Reading antibody variants against a GIY-YIG domain-containing protein

The target is a GIY-YIG domain-containing protein from Desulfovibrionaceae.

Target sequence: MFKQKNWPFTGKSGTEYTLGIFAKTRPIPEYGGVYILAYTHPRGHRAGFKVNVLYIGKTRNFRKELENPPQADRLWEGNWNCIYLLRIDEPERRKEVLADLVAGNEISCQ

Starting antibody Fv, numbered sequentially along each chain: VH: QVQLVQSGAEVKKPGASVKVSCKAFGYTLSDNALHWVRQAPGQGLEWVGWIDPIFNETNYAQKFQGRVTMTRDTSISTAYMELSRLRSDDTAVYYCARETDLGLGFDIWGQGTMVTVSS VL: DIQMTQSPSSVSASVGDRVTIACRASESIRIFLNWYQQRPGKAPQLLIYAAKFLDSGVPSRFSGSGSGTDFTLTINSLQPEDFATYYCQQLAFWPATFGGGTKLEIK

In silico complex, binder last:
């Protein structure tokens, strides 16, 4: 069973960001930052997990944002089950991190 | 070993309340949502509701709204379900169950608590 | 609420048989279907999640398939410990709902 509290994502810059993991069914924090919405599942026997990135965004309030997430139909079609969060209080830093992660990751069902 | 251990069987009269405890071992109670599921004798499984132990947020099935309260005390790694205004059709085994980290099922179940409501 | 319909309600089989159990959702739940095994007098145990992934420690003779509304649990080469009741469950929508169960008995 998947037992990690955090997951690393690498931006185009090579910077590794450690994001906290939430099942989409859980209550979400009210602070802001960058978020990744994904379908996360086992890759197979002892191969670890596959994170299929569906959407990457930023917000000043994760809970308010994810009550009505962007691209809801795409998320449904992509079997969305997981939310990855990075707290970032500074708006300009959110923009920088978002741009880096979007450029560095393949986003399914774009 | 990851376990959920529940309090013992209860016999109650109609109109009373019952409070079932569920103690977590081998994992941090606040890491996962906790569900309550009941099973009347000879019947299938029925979802009662769930609690997020971090945020103390709850969601209850409509038929239990106003009669059920789910709480927790993370300092002793224990969750509770209280069901009030009991009636005979509340007779069931009550299970607590842990939701997986990915929200894709209930991977650890308590042993169940039989609650018998009889006049 | 999403209605989950299991069939058959019971099945008799012998050790070594292949058994197939069906579960139908009243509307699309995509892949968010789980299967549980419950032995008499015991709590349910997770077998399969997200329609097809085996939980840790579940023997490979169990498999799941389907998406949308129609799902199947298959047990290949039935073993004595597999005689139990099997429940499907959806976790796509609240409230979580279970199928009525399929009781697998020794023939």
């Amino acid at each position: 069973m998947f037992k990690q509290k955090n997951w690393p994502f690498t931006g185009k810059s090579g910077t590794e960001y450690t994001l906290g993991i939430f099942a989409k069914t859980r209550p979400i924090p009210e602070y802001g930052g960058v978020y990744i919405l994904a379908y996360t599942h086992p890759r197979g026997h002892r191969a670890g997990f596959k994170v299929n990135v569906l959407y990457i965004g930023k917000t000043r309030n994760f809970r308010k944002e994810l009550e009505n997430p962007p691209q809801a139909d795409r998320l449904w079609e992509g079997n969305w089950n997981c939310i990855y969060l990075l707290r970032i209080d500074e708006p300009e830093r959110r923009k920088e991190v978002l741009a880096d992660l979007v450029a560095g990751n393949e986003i399914s069902c774009q | 070993q990851v376990q959920l251990v529940q309090s013992g069987a209860e016999v109650k009269k109609p109109g009373a309340s019952v409070k079932v405890s569920c103690k977590a071992f081998g994992y941090t109670l606040s890491d996962n949502a906790l569900h309550w599921v009941r099973q009347a004798p000879g019947q299938g499984l029925e979802w009662v509701g769930w609690i997020d132990p971090i945020f103390n947020e709850t969601n209850y099935a409509q038929k239990f709204q106003g009669r059920v309260t789910m709480t927790r005390d993370t300092s002793i790694s224990t969750a509770y379900m209280e069901l009030s205004r009991l009636r005979s059709d509340d007779t069931a085994v009550y299970y607590c169950a842990r939701e997986t980290d990915l929200g894709l099922g209930f991977d650890i179940w308590g042993q169940g608590t039989m609650v018998t409501v009889s006049s | 609420d999403i209605q989950m319909t299991q069939s058959p309600s019971s099945v008799s089989a012998s050790v070594g048989d292949r058994v197939t159990i069906a579960c139908r959702a009243s509307e699309s739940i995509r892949i968010f279907l789980n299967w549980y095994q419950q032995r008499p007098g015991k709590a349910p145990q997770l077998l399969i999640y997200a329609a097809k992934f085996l939980d840790s420690g579940v023997p490979s003779r169990f498999s799941g398939s389907g998406s949308g509304t129609d799902f199947t649990l298959t047990i290949n080469s039935l073993q004595p410990e597999d005689f139990a009741t099997y429940y499907c469950q959806q976790l796509a929508f609240w409230p979580a709902t279970f199928g009525g169960g399929t009781k697998l008995e020794i023939k």

Every structure and effect described here comes from computational prediction rather than measurement.

What happens when heavy-chain L102M joins light-chain R30P/Y49N?

Prediction: The swaps are expected to reduce affinity sharply, so the starting design remains the baseline. There, heavy-chain L102 nestles among target F2, T40, F49 and C82, light-chain R30 hydrogen-bonds to target W76, E77 and N79, and light-chain Y49 lies against target M1 and P42. The variant cannot be placed reliably, and no single swap can be blamed.

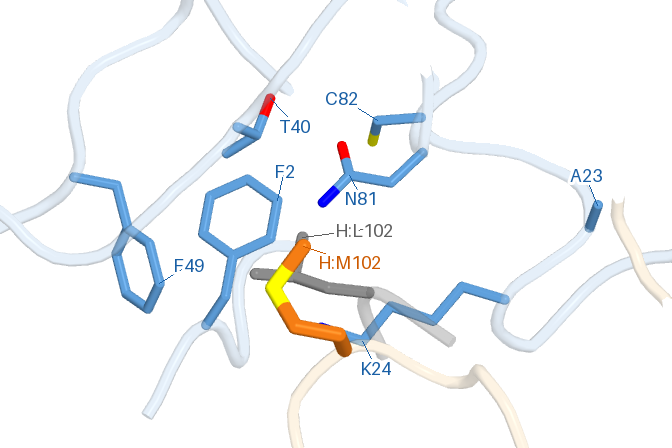
Heavy-chain L102M near target F2, T40, F49 and C82, with the old side chain gray, the new one orange and target residues blue. These views use one predicted model apiece and draw its polar contacts as dashes; the description keeps to bonds found in a majority of the models.

How does heavy-chain R98F fare with light-chain F93R?

Prediction: This pair is computed to be highly favorable and becomes the baseline. Heavy-chain position 98, in CDR-H3, has no consistent target contact with either side chain. In CDR-L3, a phenylalanine resting on target W76 gives way to an arginine that only grazes it. These contacts do not explain the gain.

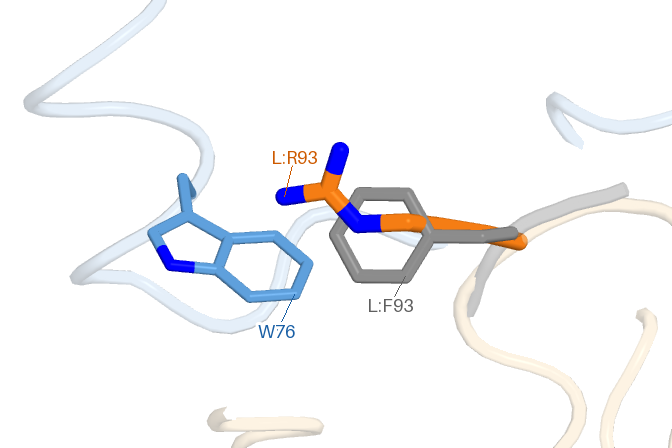
Light-chain F93R beside target W76.

What does light-chain R30G do alone?

Prediction: It is expected to reduce affinity greatly. The CDR-L1 arginine lies along target W76 and E77, hydrogen-bonding to the E77 backbone and to N79. With glycine, no dependable binding arrangement emerges, plausibly because it offers no side chain for those bonds and loosens the loop.

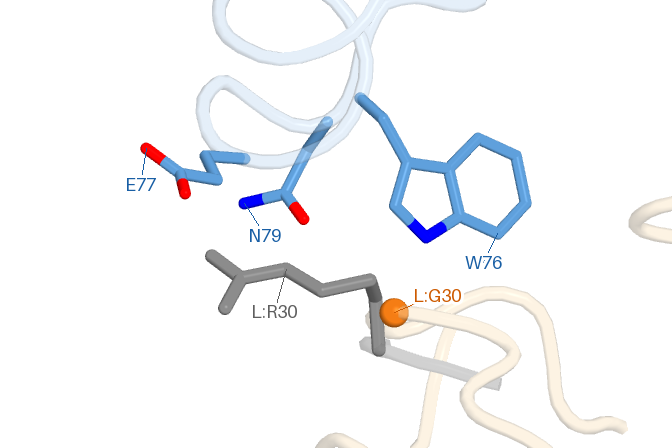
Light-chain R30G with target W76, E77 and N79.

What follows from light-chain I29L/R30H/Y49L?

Prediction: The combination is computed to be strongly unfavorable. Light-chain H30 still meets target W76 and E77 and hydrogen-bonds to W76, but lacks arginine's bonds to the E77 backbone and N79. Framework L49 loses the tyrosine's contact with target P42, while position 29 stays marginal. Either loss could contribute.

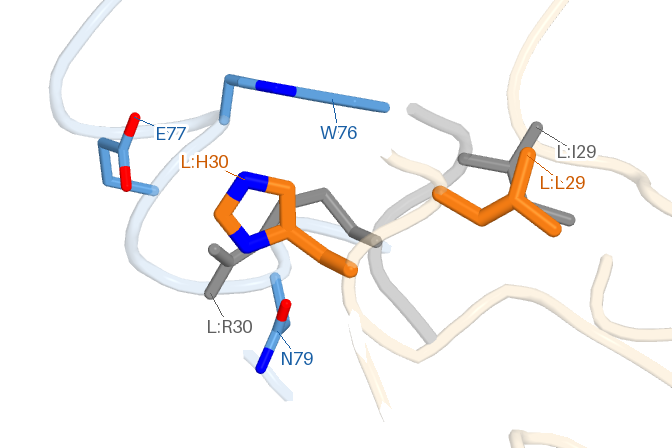
Light-chain I29L/R30H near target W76, E77 and N79.

How about heavy-chain E99L with light-chain R30N/W94L?

Prediction: A large reduction in affinity is expected, and the variant's placement is uncertain. In the baseline, heavy-chain E99 hydrogen-bonds to target T25 and light-chain W94 rests against it. Leucine can supply neither that bond nor a broad ring, but light-chain R30 also changes beside target W76, so the causes are entangled.

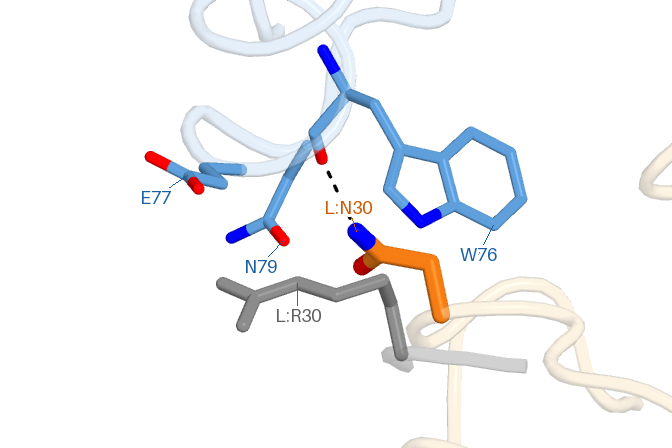
Light-chain R30N beside target W76, E77 and N79.

Where does heavy-chain Y27F/D31Q/F55V lead?

Prediction: These swaps are computed to be very unfavorable, with no trustworthy bound structure. The baseline's heavy-chain D31 forms a salt bridge with target K5, its F55 covers target P27, I28 and P29, and its Y27 just brushes target K3. Removing the charge and shrinking the hydrophobic cover may both cost something.

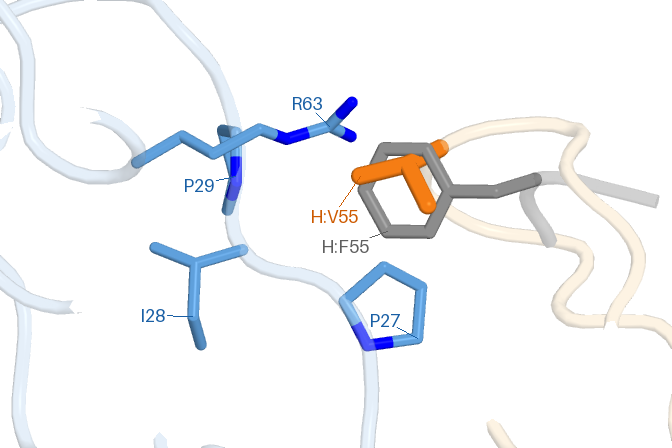
Heavy-chain F55V with target P27, I28, P29 and R63.

What is the effect of heavy-chain A33L?

Prediction: The swap is expected to enhance affinity and joins the baseline. Alanine at this CDR-H1 position makes no lasting contact, whereas leucine reaches target R26. The longer nonpolar side chain probably fills spare room beside the arginine, whose hydrocarbon stem offers a packing surface despite its charged tip.

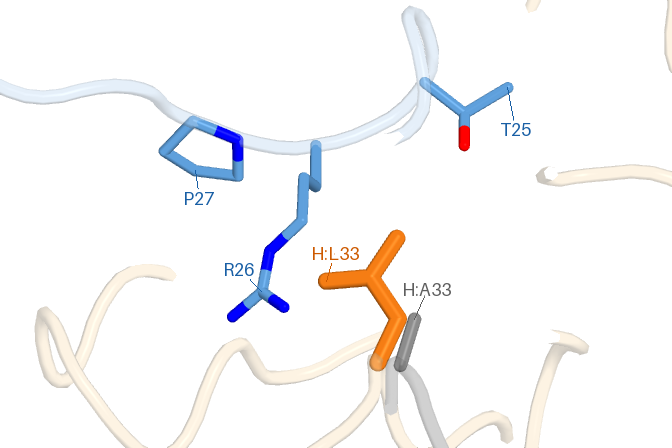
Heavy-chain A33L near target T25, R26 and P27.

What comes of heavy-chain I54L/F98R together with light-chain D55E?

Prediction: The set is computed to be favorable, and all three swaps enter the baseline. Heavy-chain position 54 still only skims target R26, light-chain E55 now grazes target M1, and the restored heavy-chain R98 sits near the like charge of target K3. The benefit may be indirect: heavy-chain S30 gains a backbone hydrogen bond to target R26 and heavy-chain L104 meets target N81, although heavy-chain D101 leaves target K3.

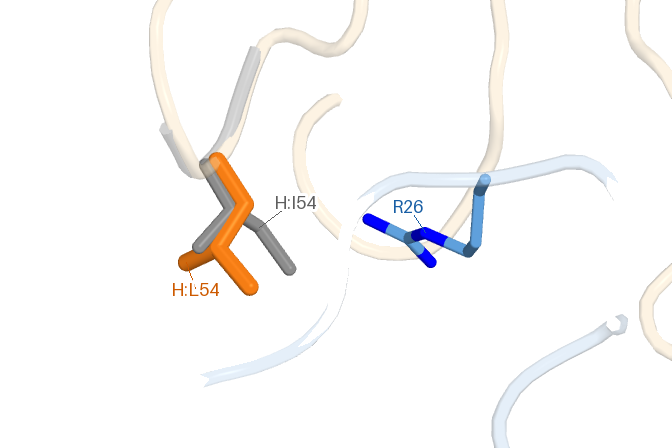
Heavy-chain I54L beside target R26.

How does the interface respond to heavy-chain D52M/E57W/E99Y?

Prediction: This variant is expected to reduce affinity severely and has no reliable placement. The three original acids form salt bridges with target R26 and R63 and a hydrogen bond with target T25, respectively. Bulky neutral replacements give up the charge pairing and may crowd the site, though their separate costs are unknown.

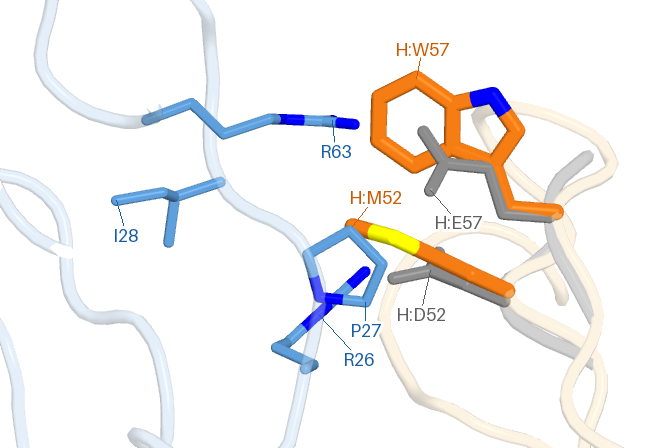
Heavy-chain D52M/E57W laid onto the baseline's pose, with target R26, P27, I28 and R63.

What if heavy-chain E57V is paired with light-chain F32W?

Prediction: The result is computed to be strongly unfavorable. The light-chain tryptophan keeps contact with target W76 and N79 and adds Y39 and N81. The heavy-chain valine still touches target P27 but loses the salt bridge to target R63. Heavy-chain F55 also parts from target I28, and heavy-chain L102 loses a backbone hydrogen bond to target N81. The extra packing apparently cannot compensate.

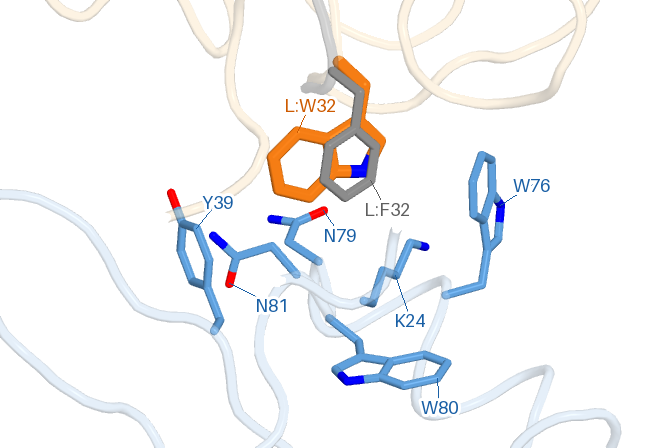
Light-chain F32W among target Y39, W76, N79 and N81.

What does heavy-chain D31E bring?

Prediction: Affinity is expected to stay about the same, and the baseline keeps aspartate. Glutamate preserves both the salt bridge to target K5 and the backbone hydrogen bond to target R26, adding some packing against K5. Either length of acid seems to suit this position.

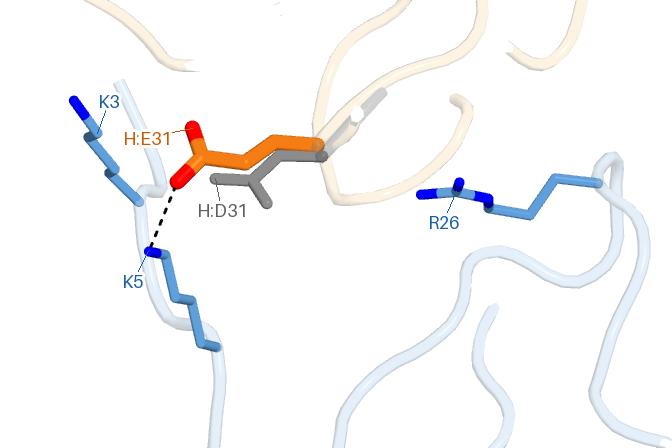
Heavy-chain D31E with target K3, K5 and R26.

How does heavy-chain L33K/E99N compare with the baseline?

Prediction: It is computed to be far less favorable, and its bound arrangement is unresolved. Heavy-chain L33 had rested against target T25 and R26, so lysine could bring a repelling charge near that arginine. Asparagine, shorter than glutamate, may also fail to reach T25 for a hydrogen bond.

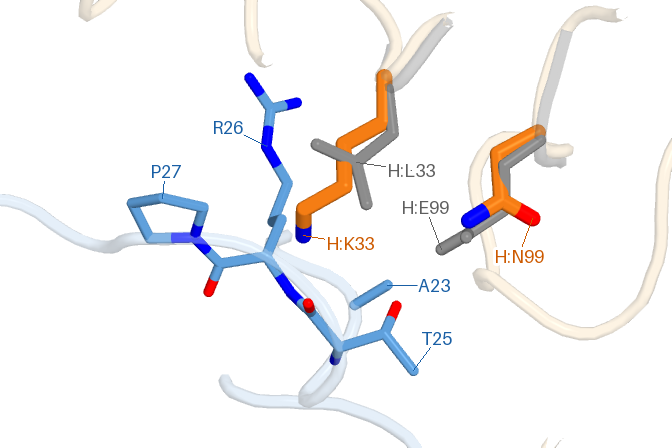
Heavy-chain L33K/E99N laid onto the baseline's pose, with target A23, T25, R26 and P27.

What results from heavy-chain D31M/N32V/L102Q?

Prediction: The trio is expected to reduce affinity. Methionine keeps the backbone bond to target R26 but loses the salt bridge to target K5, which pairs with heavy-chain D101 instead. Heavy-chain position 32 remains peripheral. Glutamine stays among target T40, F49 and C82 but loses F2, and may be too polar for that patch. Contacts from heavy-chain L104 to target N81 and light-chain F53 to target P42 also lapse.

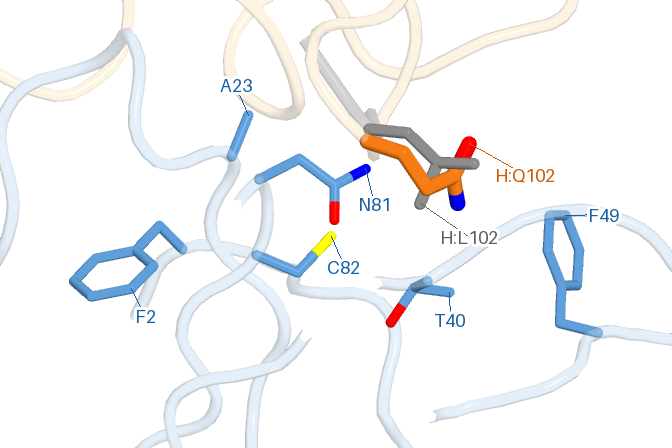
Heavy-chain L102Q among target F2, T40, F49 and C82.

What happens with heavy-chain F55P?

Prediction: This single swap is computed to be highly unfavorable. The CDR-H2 phenylalanine spans target F22, P27, I28 and P29, while proline leaves them all and merely brushes target R63. Aromatic rings sit well against proline-rich surfaces, so the lost cover is a likely cause, perhaps along with a change in loop shape.

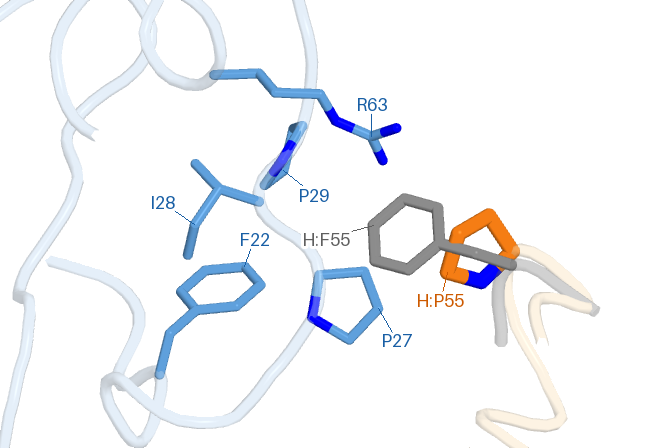
Heavy-chain F55P with target F22, P27, I28, P29 and R63.

And if the variant is heavy-chain Y27D/S30D/F55P?

Prediction: Again, affinity is expected to fall steeply. Heavy-chain D27 gains a salt bridge to target K3, but P55 hardly reaches the target and D30 lacks serine's backbone bond to target R26. The heavy-chain D31 bridge to target K5 and the heavy-chain L104 contact with target N81 disappear too. The new charge pair does not appear to offset these losses.

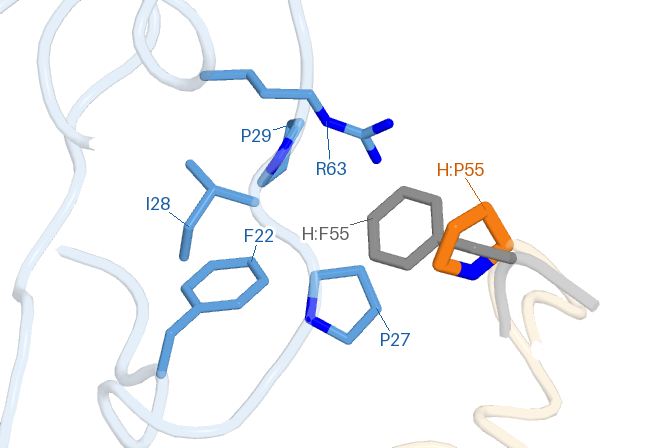
Heavy-chain F55P in this variant, near target F22, P27, P29 and R63.

How does light-chain R30N behave by itself?

Prediction: The swap is computed to be roughly neutral, and arginine stays in the baseline. Asparagine gives up target E77, including a salt bridge, yet still lies against target W76 and hydrogen-bonds to its backbone and to N79. Light-chain I31 also picks up target Y39. Set beside glycine, this suggests that hydrogen bonding matters more here than charge. It also points toward the accompanying swaps as the trouble in the earlier R30N combination, although the baseline has since changed.

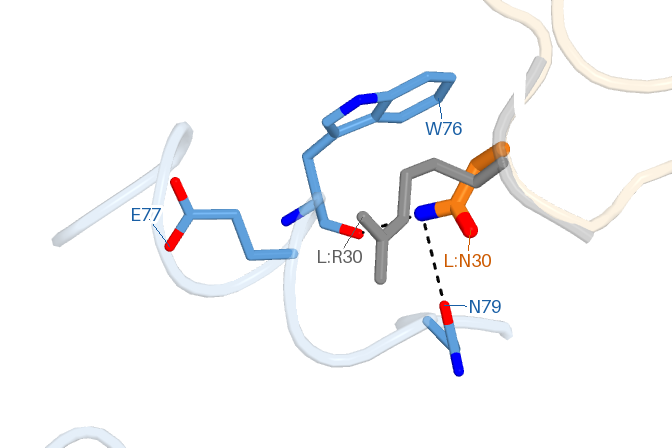
Light-chain R30N with target W76, E77 and N79.

What is the outcome of heavy-chain F55W/G103K?

Prediction: Together they are expected to reduce affinity. Tryptophan keeps target P27 and P29 and adds a hydrogen bond to the P27 backbone, but loses F22 and I28. In CDR-H3, lysine grazes target M1 where glycine grazed A23 and T25, and neighboring heavy-chain L102 loses target F49. Light-chain I31 and F32 gain target Y39 and K24, respectively, seemingly without making up the difference. Either swap could be responsible.

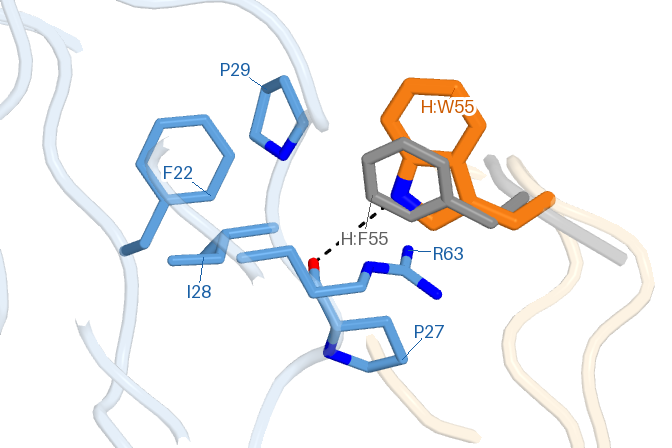
Heavy-chain F55W near target F22, P27, I28 and P29.

The best design of the series carries heavy-chain A33L/I54L and light-chain D55E/F93R, with heavy-chain position 98 back at its original arginine. It is computed to be far more favorable than the start, and its interface is predicted with confidence.

Final sequence: VH: QVQLVQSGAEVKKPGASVKVSCKAFGYTLSDNLLHWVRQAPGQGLEWVGWIDPLFNETNYAQKFQGRVTMTRDTSISTAYMELSRLRSDDTAVYYCARETDLGLGFDIWGQGTMVTVSS VL: DIQMTQSPSSVSASVGDRVTIACRASESIRIFLNWYQQRPGKAPQLLIYAAKFLESGVPSRFSGSGSGTDFTLTINSLQPEDFATYYCQQLARWPATFGGGTKLEIK

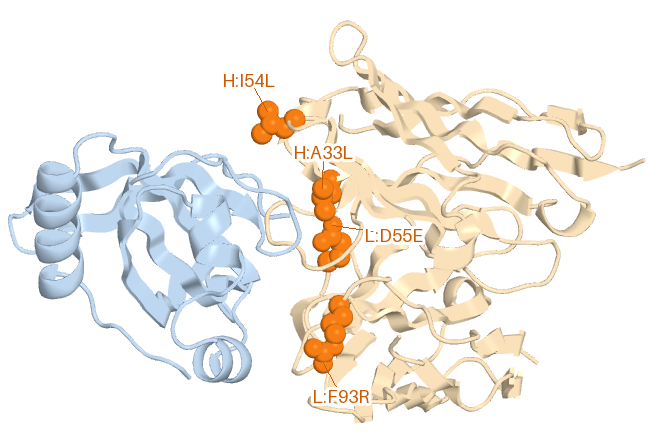
The whole final complex, with the target pale blue, the binder pale orange and side chains that differ from the start as orange spheres.

The predictions favor a binder that closely covers the target loop from T25 to P29. Single swaps support phenylalanine at heavy-chain 55 and leucine at heavy-chain 33. Around this nonpolar contact they favor acids: heavy-chain D31 or E31 for target K5, and heavy-chain D52, E57 and E99 for target R26, R63 and T25. Heavy-chain L102 supplies a hydrophobic side chain for the patch around target F2 and F49. The case for keeping these acids and L102 rests on combined swaps and is less certain.

At target W76 and N79, the predictions favor a hydrogen-bonding side chain at light-chain 30, either arginine or asparagine, with light-chain F32 packed alongside. They disfavor glycine at light-chain 30, proline at heavy-chain 55, and combinations that remove paired acids or put polar groups in place of the contacting leucines. A larger ring or a new salt bridge is not expected to help when it arrives at the expense of those established contacts.